# Side-chain changes in a minibinder against a YbjN domain-containing protein

Target, a YbjN domain-containing protein from a Gemmatimonadota bacterium: MPPQFQNENQAKVYEKVATILKEQFGAQARANDTAPQFNIRAGSAWVTVSVHPINERFTVVRAFSWVVTGAEPTPELRQYLLEENFGMRFGAYAMEPGTNDILFTHALVGEGLDTDELMWTVMAVANTADDGDDKIVQRFGGQRAVDRT

Starting binder, 94 residues: MRRSRFFESDEELLEHARDVAERMKKAKTPEEAALQEARFVQGAGFDISEKVKEEVKEMFEEVKEDVEKSDKPEELKEFIKRAAEDLIEFVESL

Folding the sequences together gives this model.
């Protein structure tokens, strides 16, 4: 069943995002059958892109990846994440409520979004998630991506 | 193709799948269920054994059965069952 949209603007933004992602990632972009979201294999990382209404006129497109699971939520880790966020061109680290997981996430207004903005965002999220996991785990613990051969 | 970013063993991946399955069964909104779908996809990686695929698919089939028996609103039940089916298809595609 296709996603149920709350309004016409959300549906238009969803179709624009779907078109961009299909053109750029082909089979590596996988649409969800039920929610207005996509899972994209971007290089060595997965990125999720979701499309949700803000109100009747505007829509948020959010890209995010999990970076580390099970990190110790110490003040030192929190300070590190805040300082790293200062230098980010796109996105920020976030801690998921209810878990000790660290994500990297960025949000865009969907109505004005074009291919370049979406692609910069998806790739920034993917690259930061891939690069950041080793740095966080090495300093603060938790689990990172493991390359199994 | 790169393997799972988070797990070194089949047992860790199976535990990840069980955690996702449990969270999906407890989801109270479509958004919560969709988040768990994303969590599984992002943690599963790219190259898992056929035995692990079979066990994970069974877990998501159980989600569908358990959700159907639950007292959740019918629209939410249908959403979660479809999300679980989507994950089964994802695993089959690996």
């Amino acid at each position: 069943m296709p996603p149920q949209f709350q309004n016409e603007n959300q549906a238009k933004v969803y179709e624009k995002v779907a078109t961009i992602l299909k053109e750029q990632f082909g089979a590596q972009a996988r649409a969800n059958d039920t929610a207005p979201q996509f899972n994209i294999r971007a290089g060595s990382a997965w990125v999720t892109v979701s499309v949700h209404p803000i109100n009747e006129r505007f829509t948020v497109v959010r890209a995010f990846s999990w970076v580390v699971t099970g990190a110790e939520p110490t003040p030192e880790l929190r300070q590190y994440l805040l300082e790293e966020n200062f230098g980010m061109r796109f996105g920020a680290y976030a801690m998921e409520p209810g878990t000790n997981d660290i994500l990297f996430t960025h949000a865009l207004v969907g109505e004005g979004l074009d291919t370049d903005e979406l692609m910069w965002t998806v790739m920034a999220v993917a690259n930061t998630a891939d690069d950041g996991d080793d740095k966080i785990v090495q300093r603060f613990g938790g689990q990172r991506a493991v390359d199994r051969t | 193709m790169r393997r799972s970013r988070f797990f070194e063993s089949d047992e860790e991946l199976l535990e990840h799948a069980r955690d996702v399955a449990e969270r999906m069964k407890k989801a109270k909104t479509p958004e919560e269920a969709a988040l768990q779908e994303a969590r599984f996809v992002q943690g599963a990686g790219f190259d898992i054994s056929e035995k692990v695929k079979e066990e994970v698919k069974e877990m998501f089939e159980e989600v569908k059965e358990d959700v159907e028996k639950s007292d959740k609103p019918e629209e939410l039940k249908e959403f979660i069952k479809r999300a679980a089916e989507d994950l089964i298809e994802f695993v089959e595609s690996l």

The site lay mainly on the target's strands, where W46, F64 and W66 offered aromatic surfaces beside polar N39 and T48. Charged residues, including R30, D33, E96 and D101, lined its edges. The binder met it with helix 2, the following loop, helix 4 and an N-terminal loop.

All structures and binding outcomes here were computed, and none was measured experimentally. Each trial was compared with the parent sequence, the best design up to that point. Mutations always refer to the binder.

## The central helix and the target's strands

Trial 1 introduced R2K/E12D/Q42L. Binder R2 rested on target S44, and E12 had no consistent contact. Q42 lay against target W46, S65 and W66, hydrogen bonding to T48 and the backbones of F64 and W66. The result was a large predicted loss, with no reliable binding pose. Leucine cannot make those side-chain hydrogen bonds, a plausible cause, although the mutations were not tested separately.

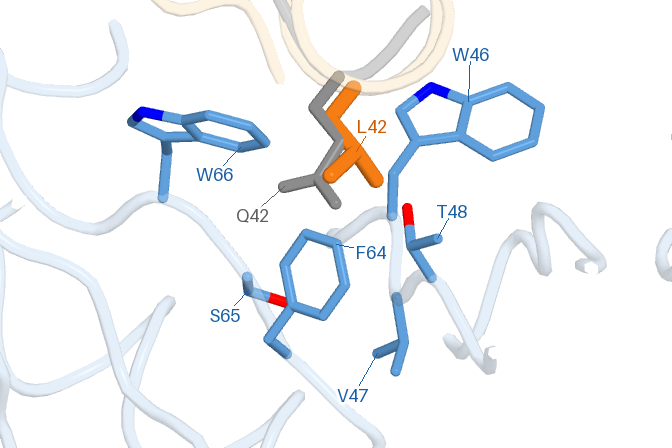
Q42L overlaid on the parent pose near target W46, T48 and W66, with the old side chain gray, the new one orange and target residues blue. The close-ups each come from a single predicted structure, whose polar contacts are dashed; the description keeps to bonds found in a majority of the models.

In trial 2, E12M/F79Y changed the non-contacting E12 and a helix 4 phenylalanine that leaned on target T34 and A35. The variant scored far below the parent sequence and could not be placed confidently. The added hydroxyl may have fitted poorly, or methionine may have affected helix 1; the contacts did not settle this.

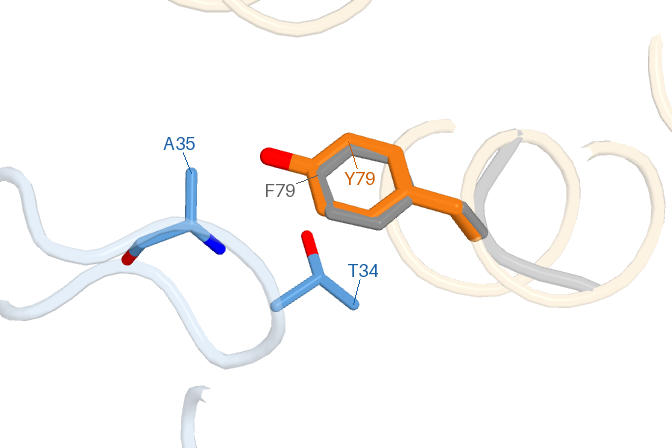
F79Y overlaid on the parent pose beside target T34 and A35.

Trial 3 combined A38G/R39N. Binder A38 sat against target T48, while R39 lay on target W66 and formed salt bridges with E96 and D101. The pair was predicted to be strongly deleterious, and no dependable pose emerged. Glycine removes a packing methyl group and tends to destabilize helices, while asparagine lacks arginine's reach and charge. Either could have contributed.

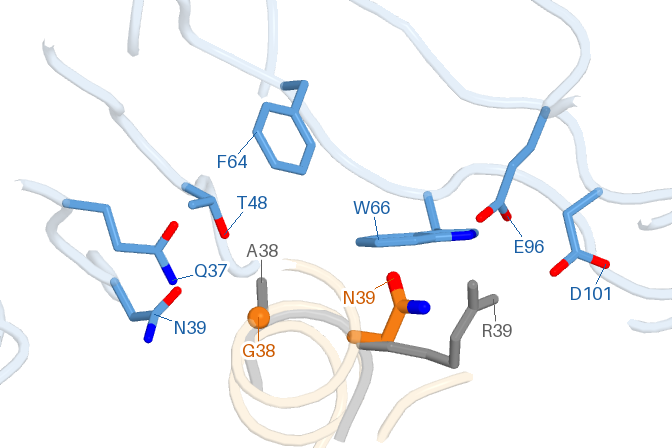
A38G/R39N overlaid on the parent pose near target T48, W66, E96 and D101.

Trial 4 tested Q42H/S93E, replacing the glutamine between target W46 and W66 and a helix 4 serine without a regular partner. The modelled interaction got stronger, and this variant became the parent sequence. Binder H42 kept the hydrogen bonds to target T48 and the W66 backbone, lost the one to F64 and added packing against V47. Binder E93 formed a salt bridge with target R30. A compact polar ring and a complementary charge could each have helped.

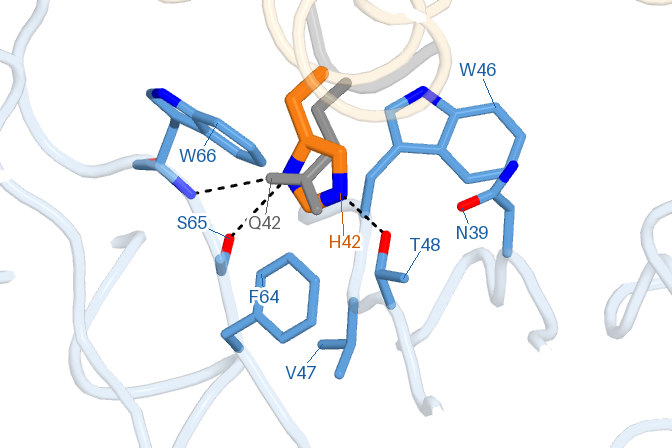
Q42H among target W46, V47, T48 and W66.

## The flanks of helix 2 and the adjoining loops

Trial 5 made A34E/E93Q. The backbone of binder A34 hydrogen bonded to target Q37, and E93 paired with target R30. The modelled interaction became much weaker. Binder E34 reached target A35 and hydrogen bonded to H52, but the backbone bond to Q37 disappeared, and Q93 only grazed R30. The new contacts apparently did not compensate for the lost bond and charge pair.

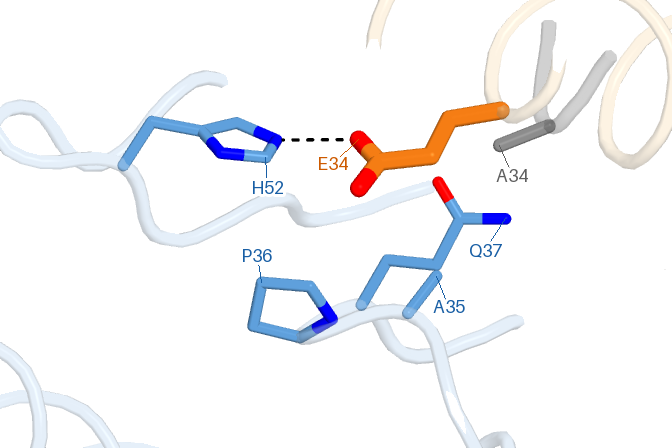
A34E near target A35, Q37 and H52.

Trial 6 introduced A38L/R39M/F90L. In the parent sequence, A38 touched target T48 and W66, R39 contacted target W66, T99 and D101, and F90 rested on target W46. A large predicted loss followed, without a credible pose. Leucine may have crowded the space at position 38, methionine could not keep the salt bridge to D101, and position 90 lost its aromatic ring.

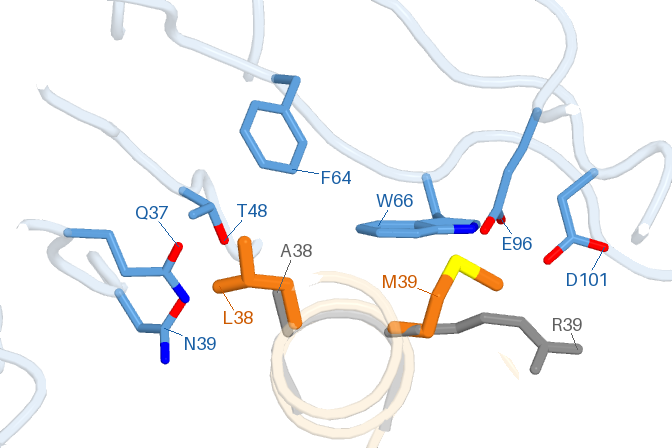
A38L/R39M overlaid on the parent pose near target T48, W66 and D101.

For trial 7, E8A/L35T altered a loop residue touching target V146 and a leucine nestled against target F64, W66 and E96. This design scored below the parent sequence. Binder A8 made no lasting contact, and T35 retained only target W66. Shorter and more polar than leucine, threonine probably covered the aromatic patch less well.

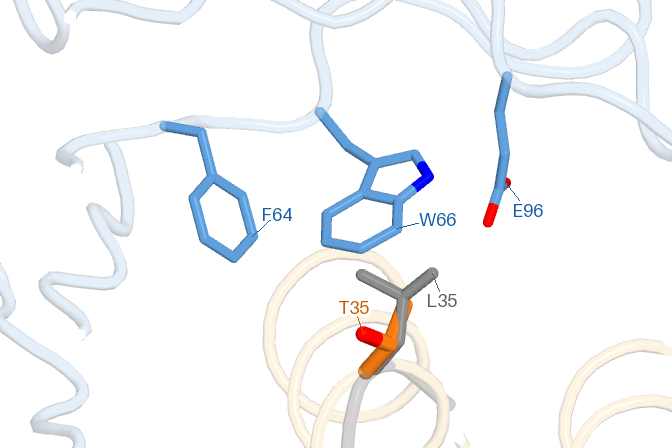
L35T beside target F64, W66 and E96.

Trial 8 combined R5H/F6N/F46M/E93H. Binder R5 touched target D133, and F6 lay along target W66 through T69. Binder F46 covered target R41, S44, A45 and W46, and E93 bridged to target R30. The set was predicted to be deleterious. The pose shifted, binder H5 and M46 made only glancing contacts, and N6 and H93 had no stable partners. New contacts from the binder's first residues seemingly could not replace the aromatic packing and salt bridge.

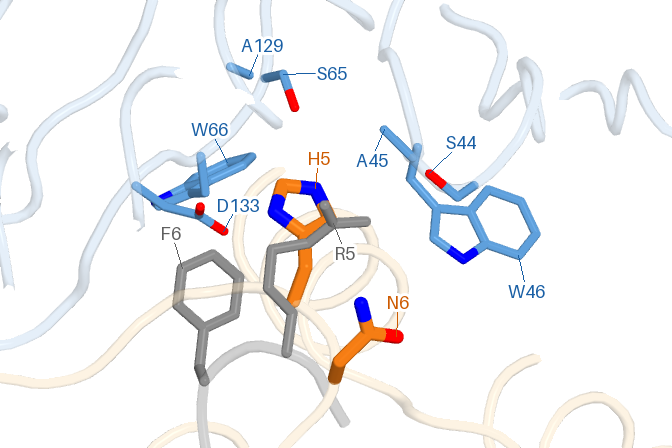
R5H/F6N near target S44, W66, A129 and D133.

In trial 9, the mutations were E37H/V41Q/E93L. Binder E37 hydrogen bonded to target N32, V41 packed against target N39 and W46 with a backbone hydrogen bond to the latter, and E93 paired with target R30. The variant scored far below its parent. Binder H37 kept the bond to N32, and Q41 hydrogen bonded to N39 but lost W46. L93 scarcely reached R30. Losing the tryptophan contact and the salt bridge likely outweighed the new polar bond.

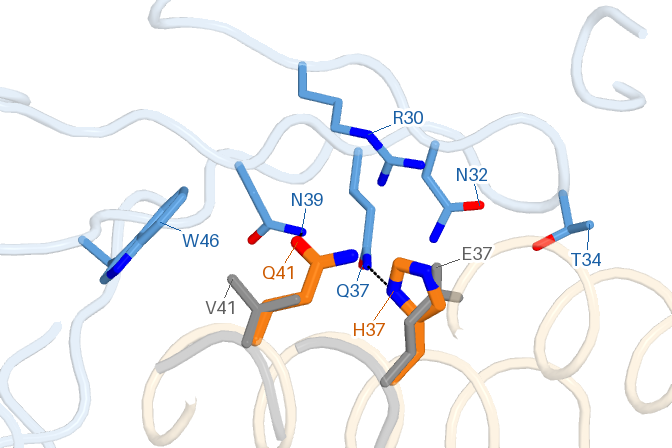
V41Q/E37H near target N32, N39 and W46.

Trial 10 tested R2Q/F46D. Binder R2 only brushed target S44, whereas F46 spread over target R41 and S44 through W46. The modelled interaction got weaker. Binder Q2 had no steady partner. D46 formed a salt bridge with target R41 but gave up the broad packing, and neighboring binder G45 lost its backbone bond to target W46. A charge pair seemed a poor substitute for the ring.

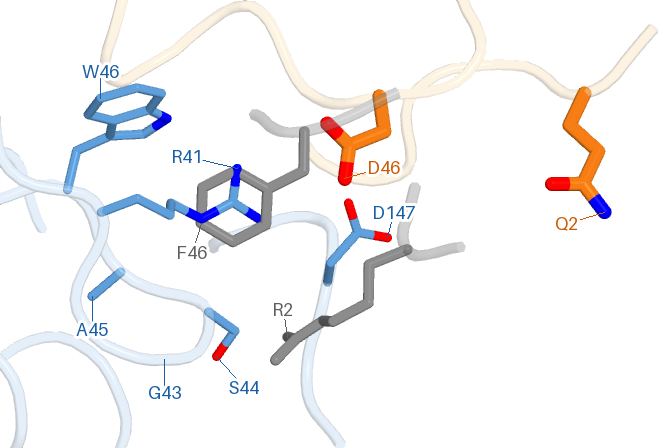
F46D/R2Q near target R41, S44 and W46.

Trial 11 made F7T/A34S/H42L/E75D. Binder F7 lightly touched target T69, R144 and V146, and E75 had no regular contact. A34 bonded to target Q37 through its backbone, and H42 to target T48 and the W66 backbone. The combination was predicted to be highly deleterious and yielded no trustworthy pose. As in trial 1, leucine removed the polar side chain at position 42, a likely but unisolated cause.

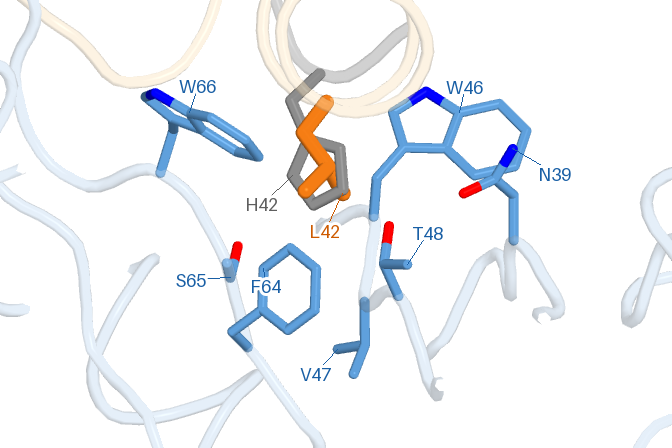
H42L overlaid on the parent pose among target W46, T48 and W66.

Trial 12 introduced R5S/E8Y/E12M/E93R. Binder R5, E8 and E93 contacted target D133, V146 and R30, respectively, while E12 made no steady contact. The predicted loss was large, and the binder's placement was uncertain. Arginine at position 93 would face target R30 with a like charge, and serine at position 5 would offer no positive charge to target D133, though neither effect was separable.

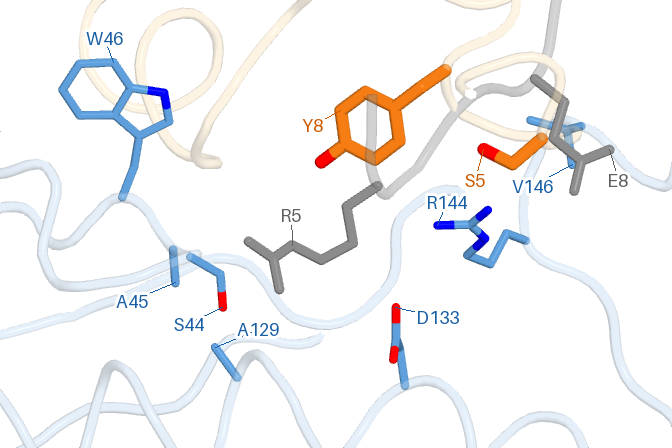
R5S/E8Y overlaid on the parent pose near target D133, R144 and V146.

## The target's R30–T34 edge and the aromatic center

Trial 13 combined P30I/E37D/F79L. Binder P30 had no consistent contact, E37 hydrogen bonded to target N32, and F79 leaned on target T34 and A35. This produced a predicted gain, and all three mutations were carried forward. Binder I30 now packed against T34 and A35, from which L79 largely withdrew, and D37 hydrogen bonded to both N32 and N39 of the target. Isoleucine may have taken over the phenylalanine's role, while the shorter acid may have suited the asparagines.

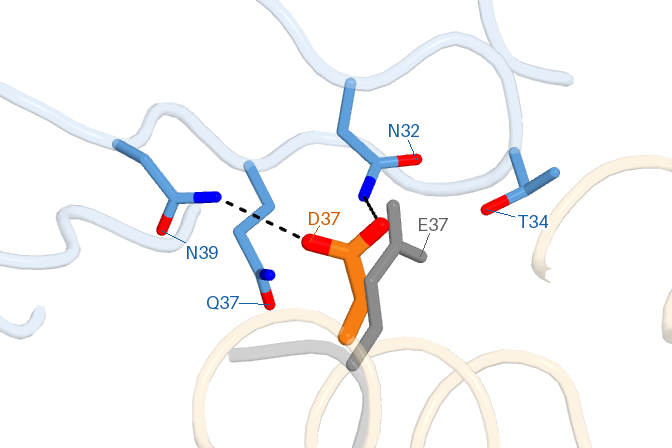
E37D near target N32, Q37 and N39.

In trial 14, R5K/H42W replaced two residues that hydrogen bonded to the backbone of target W66. Binder R5 also formed a salt bridge with target D133, and H42 bonded to target T48 and packed against W46 and V47. The variant scored below the parent sequence. Binder K5 only skimmed target D130 and D133. W42 kept the W66 backbone bond and touched target T69, but lost W46, V47 and T48. Tryptophan was probably too bulky, and lysine did not reproduce arginine's bonding.

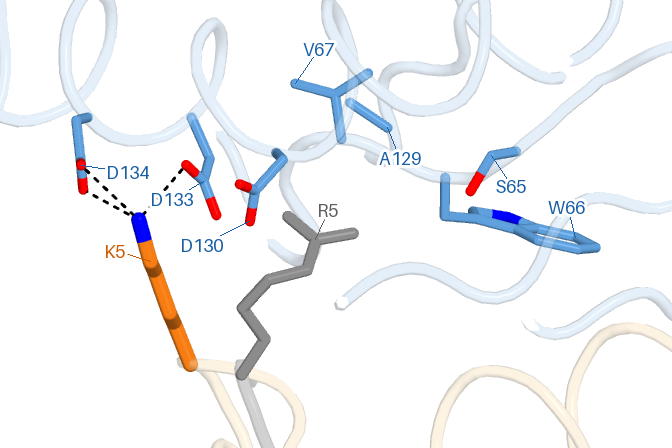
R5K near target W66, D130 and D133.

Trial 15 tested A34L/F46S/F90M. Binder A34 bonded to target Q37 through its backbone, F46 covered the target's R41–W46 turn, and F90 touched target R30 and W46. The modelled interaction got far weaker, with no well-defined pose. Removing both rings from around target W46 could explain this, and leucine may also have been too large at position 34.

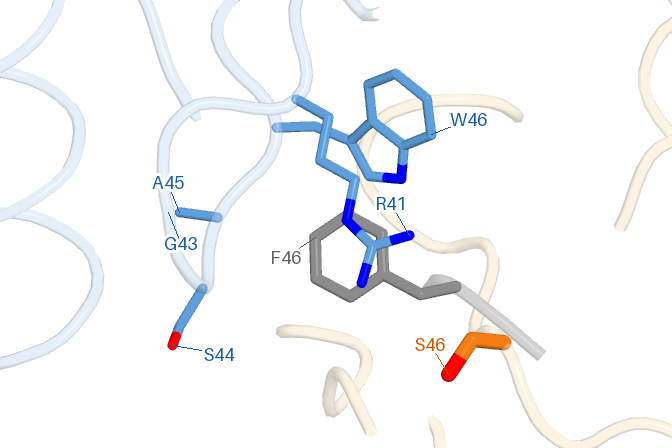
F46S overlaid on the parent pose beside target R41, S44, A45 and W46.

Trial 16 made E31T/S49P/E58K/D86N. Binder E31 touched target H52, while S49 and E58 had no steady partners. D86 formed a salt bridge and a backbone hydrogen bond with target R30, but sat close to the negatively charged target D33. The set was predicted to be beneficial and became the parent sequence. Binder N86 gave up R30 and hydrogen bonded to D33, which binder R82 now also contacted. T31 barely reached target H52, and P49 and K58 made no steady contact. Relief of charge repulsion was a plausible reason, although D86N was not tested alone.

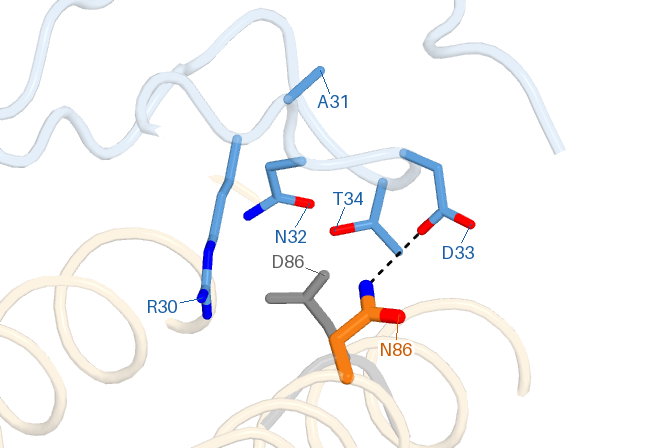
D86N near target R30, D33 and T34.

Trial 17 introduced R39D/F46L. Binder R39 lay on target W66 and paired with D101, and F46 packed against target R41 and S44 through W46. A large predicted loss resulted. Binder D39 still touched W66 but placed a negative charge near target E96 and D101, while L46 retained only target R41. Repulsion and reduced packing probably both contributed.

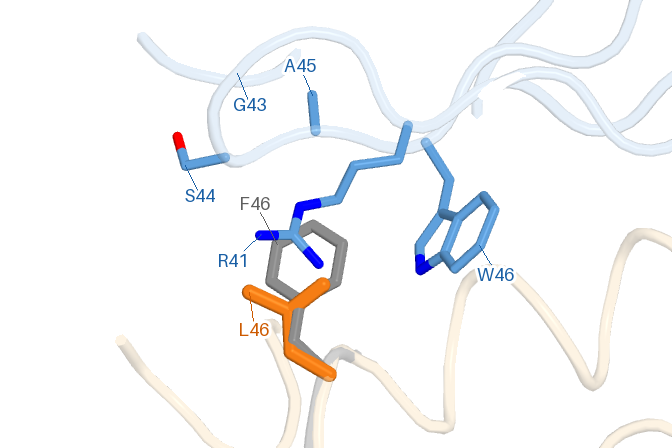
F46L beside target R41, S44, A45 and W46.

## The resulting interface

The best design came from trial 16 and carried P30I/E31T/E37D/Q42H/S49P/E58K/F79L/D86N/S93E. It scored far above the starting binder, with a confidently predicted interface.

Its sequence: MRRSRFFESDEELLEHARDVAERMKKAKTITEAALQDARFVHGAGFDIPEKVKEEVKKMFEEVKEDVEKSDKPEELKELIKRAAENLIEFVEEL

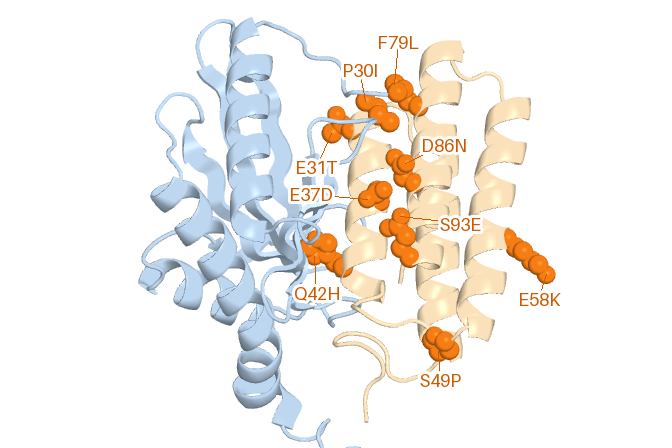
The final complex, with the target pale blue, the binder pale orange and side chains differing from the start as orange spheres.

Because every trial combined mutations, preferences at single positions remained inferences. The predictions favored nonpolar cover for the target's tryptophans: binder F6 and L35 against W66, and binder V41, F46 and F90 against W46. Between the tryptophans, binder position 42 favored a medium-sized polar side chain, histidine or the original glutamine, that could bond to target T48 and the W66 backbone. Alanine suited the close approaches at binder positions 34 and 38.

At the rim, the predictions favored matched charges and hydrogen bonds: binder R39 with target D101, binder E93 with target R30, binder R5 with the target W66 backbone, binder D37 with target N39, and neutral binder N86 beside target D33. They disfavored leucine or tryptophan at binder position 42, larger side chains at 34 and 38, glycine at 38, loss of the rings at 6, 46 and 90, and like charges facing target R30, D33, E96 or D101.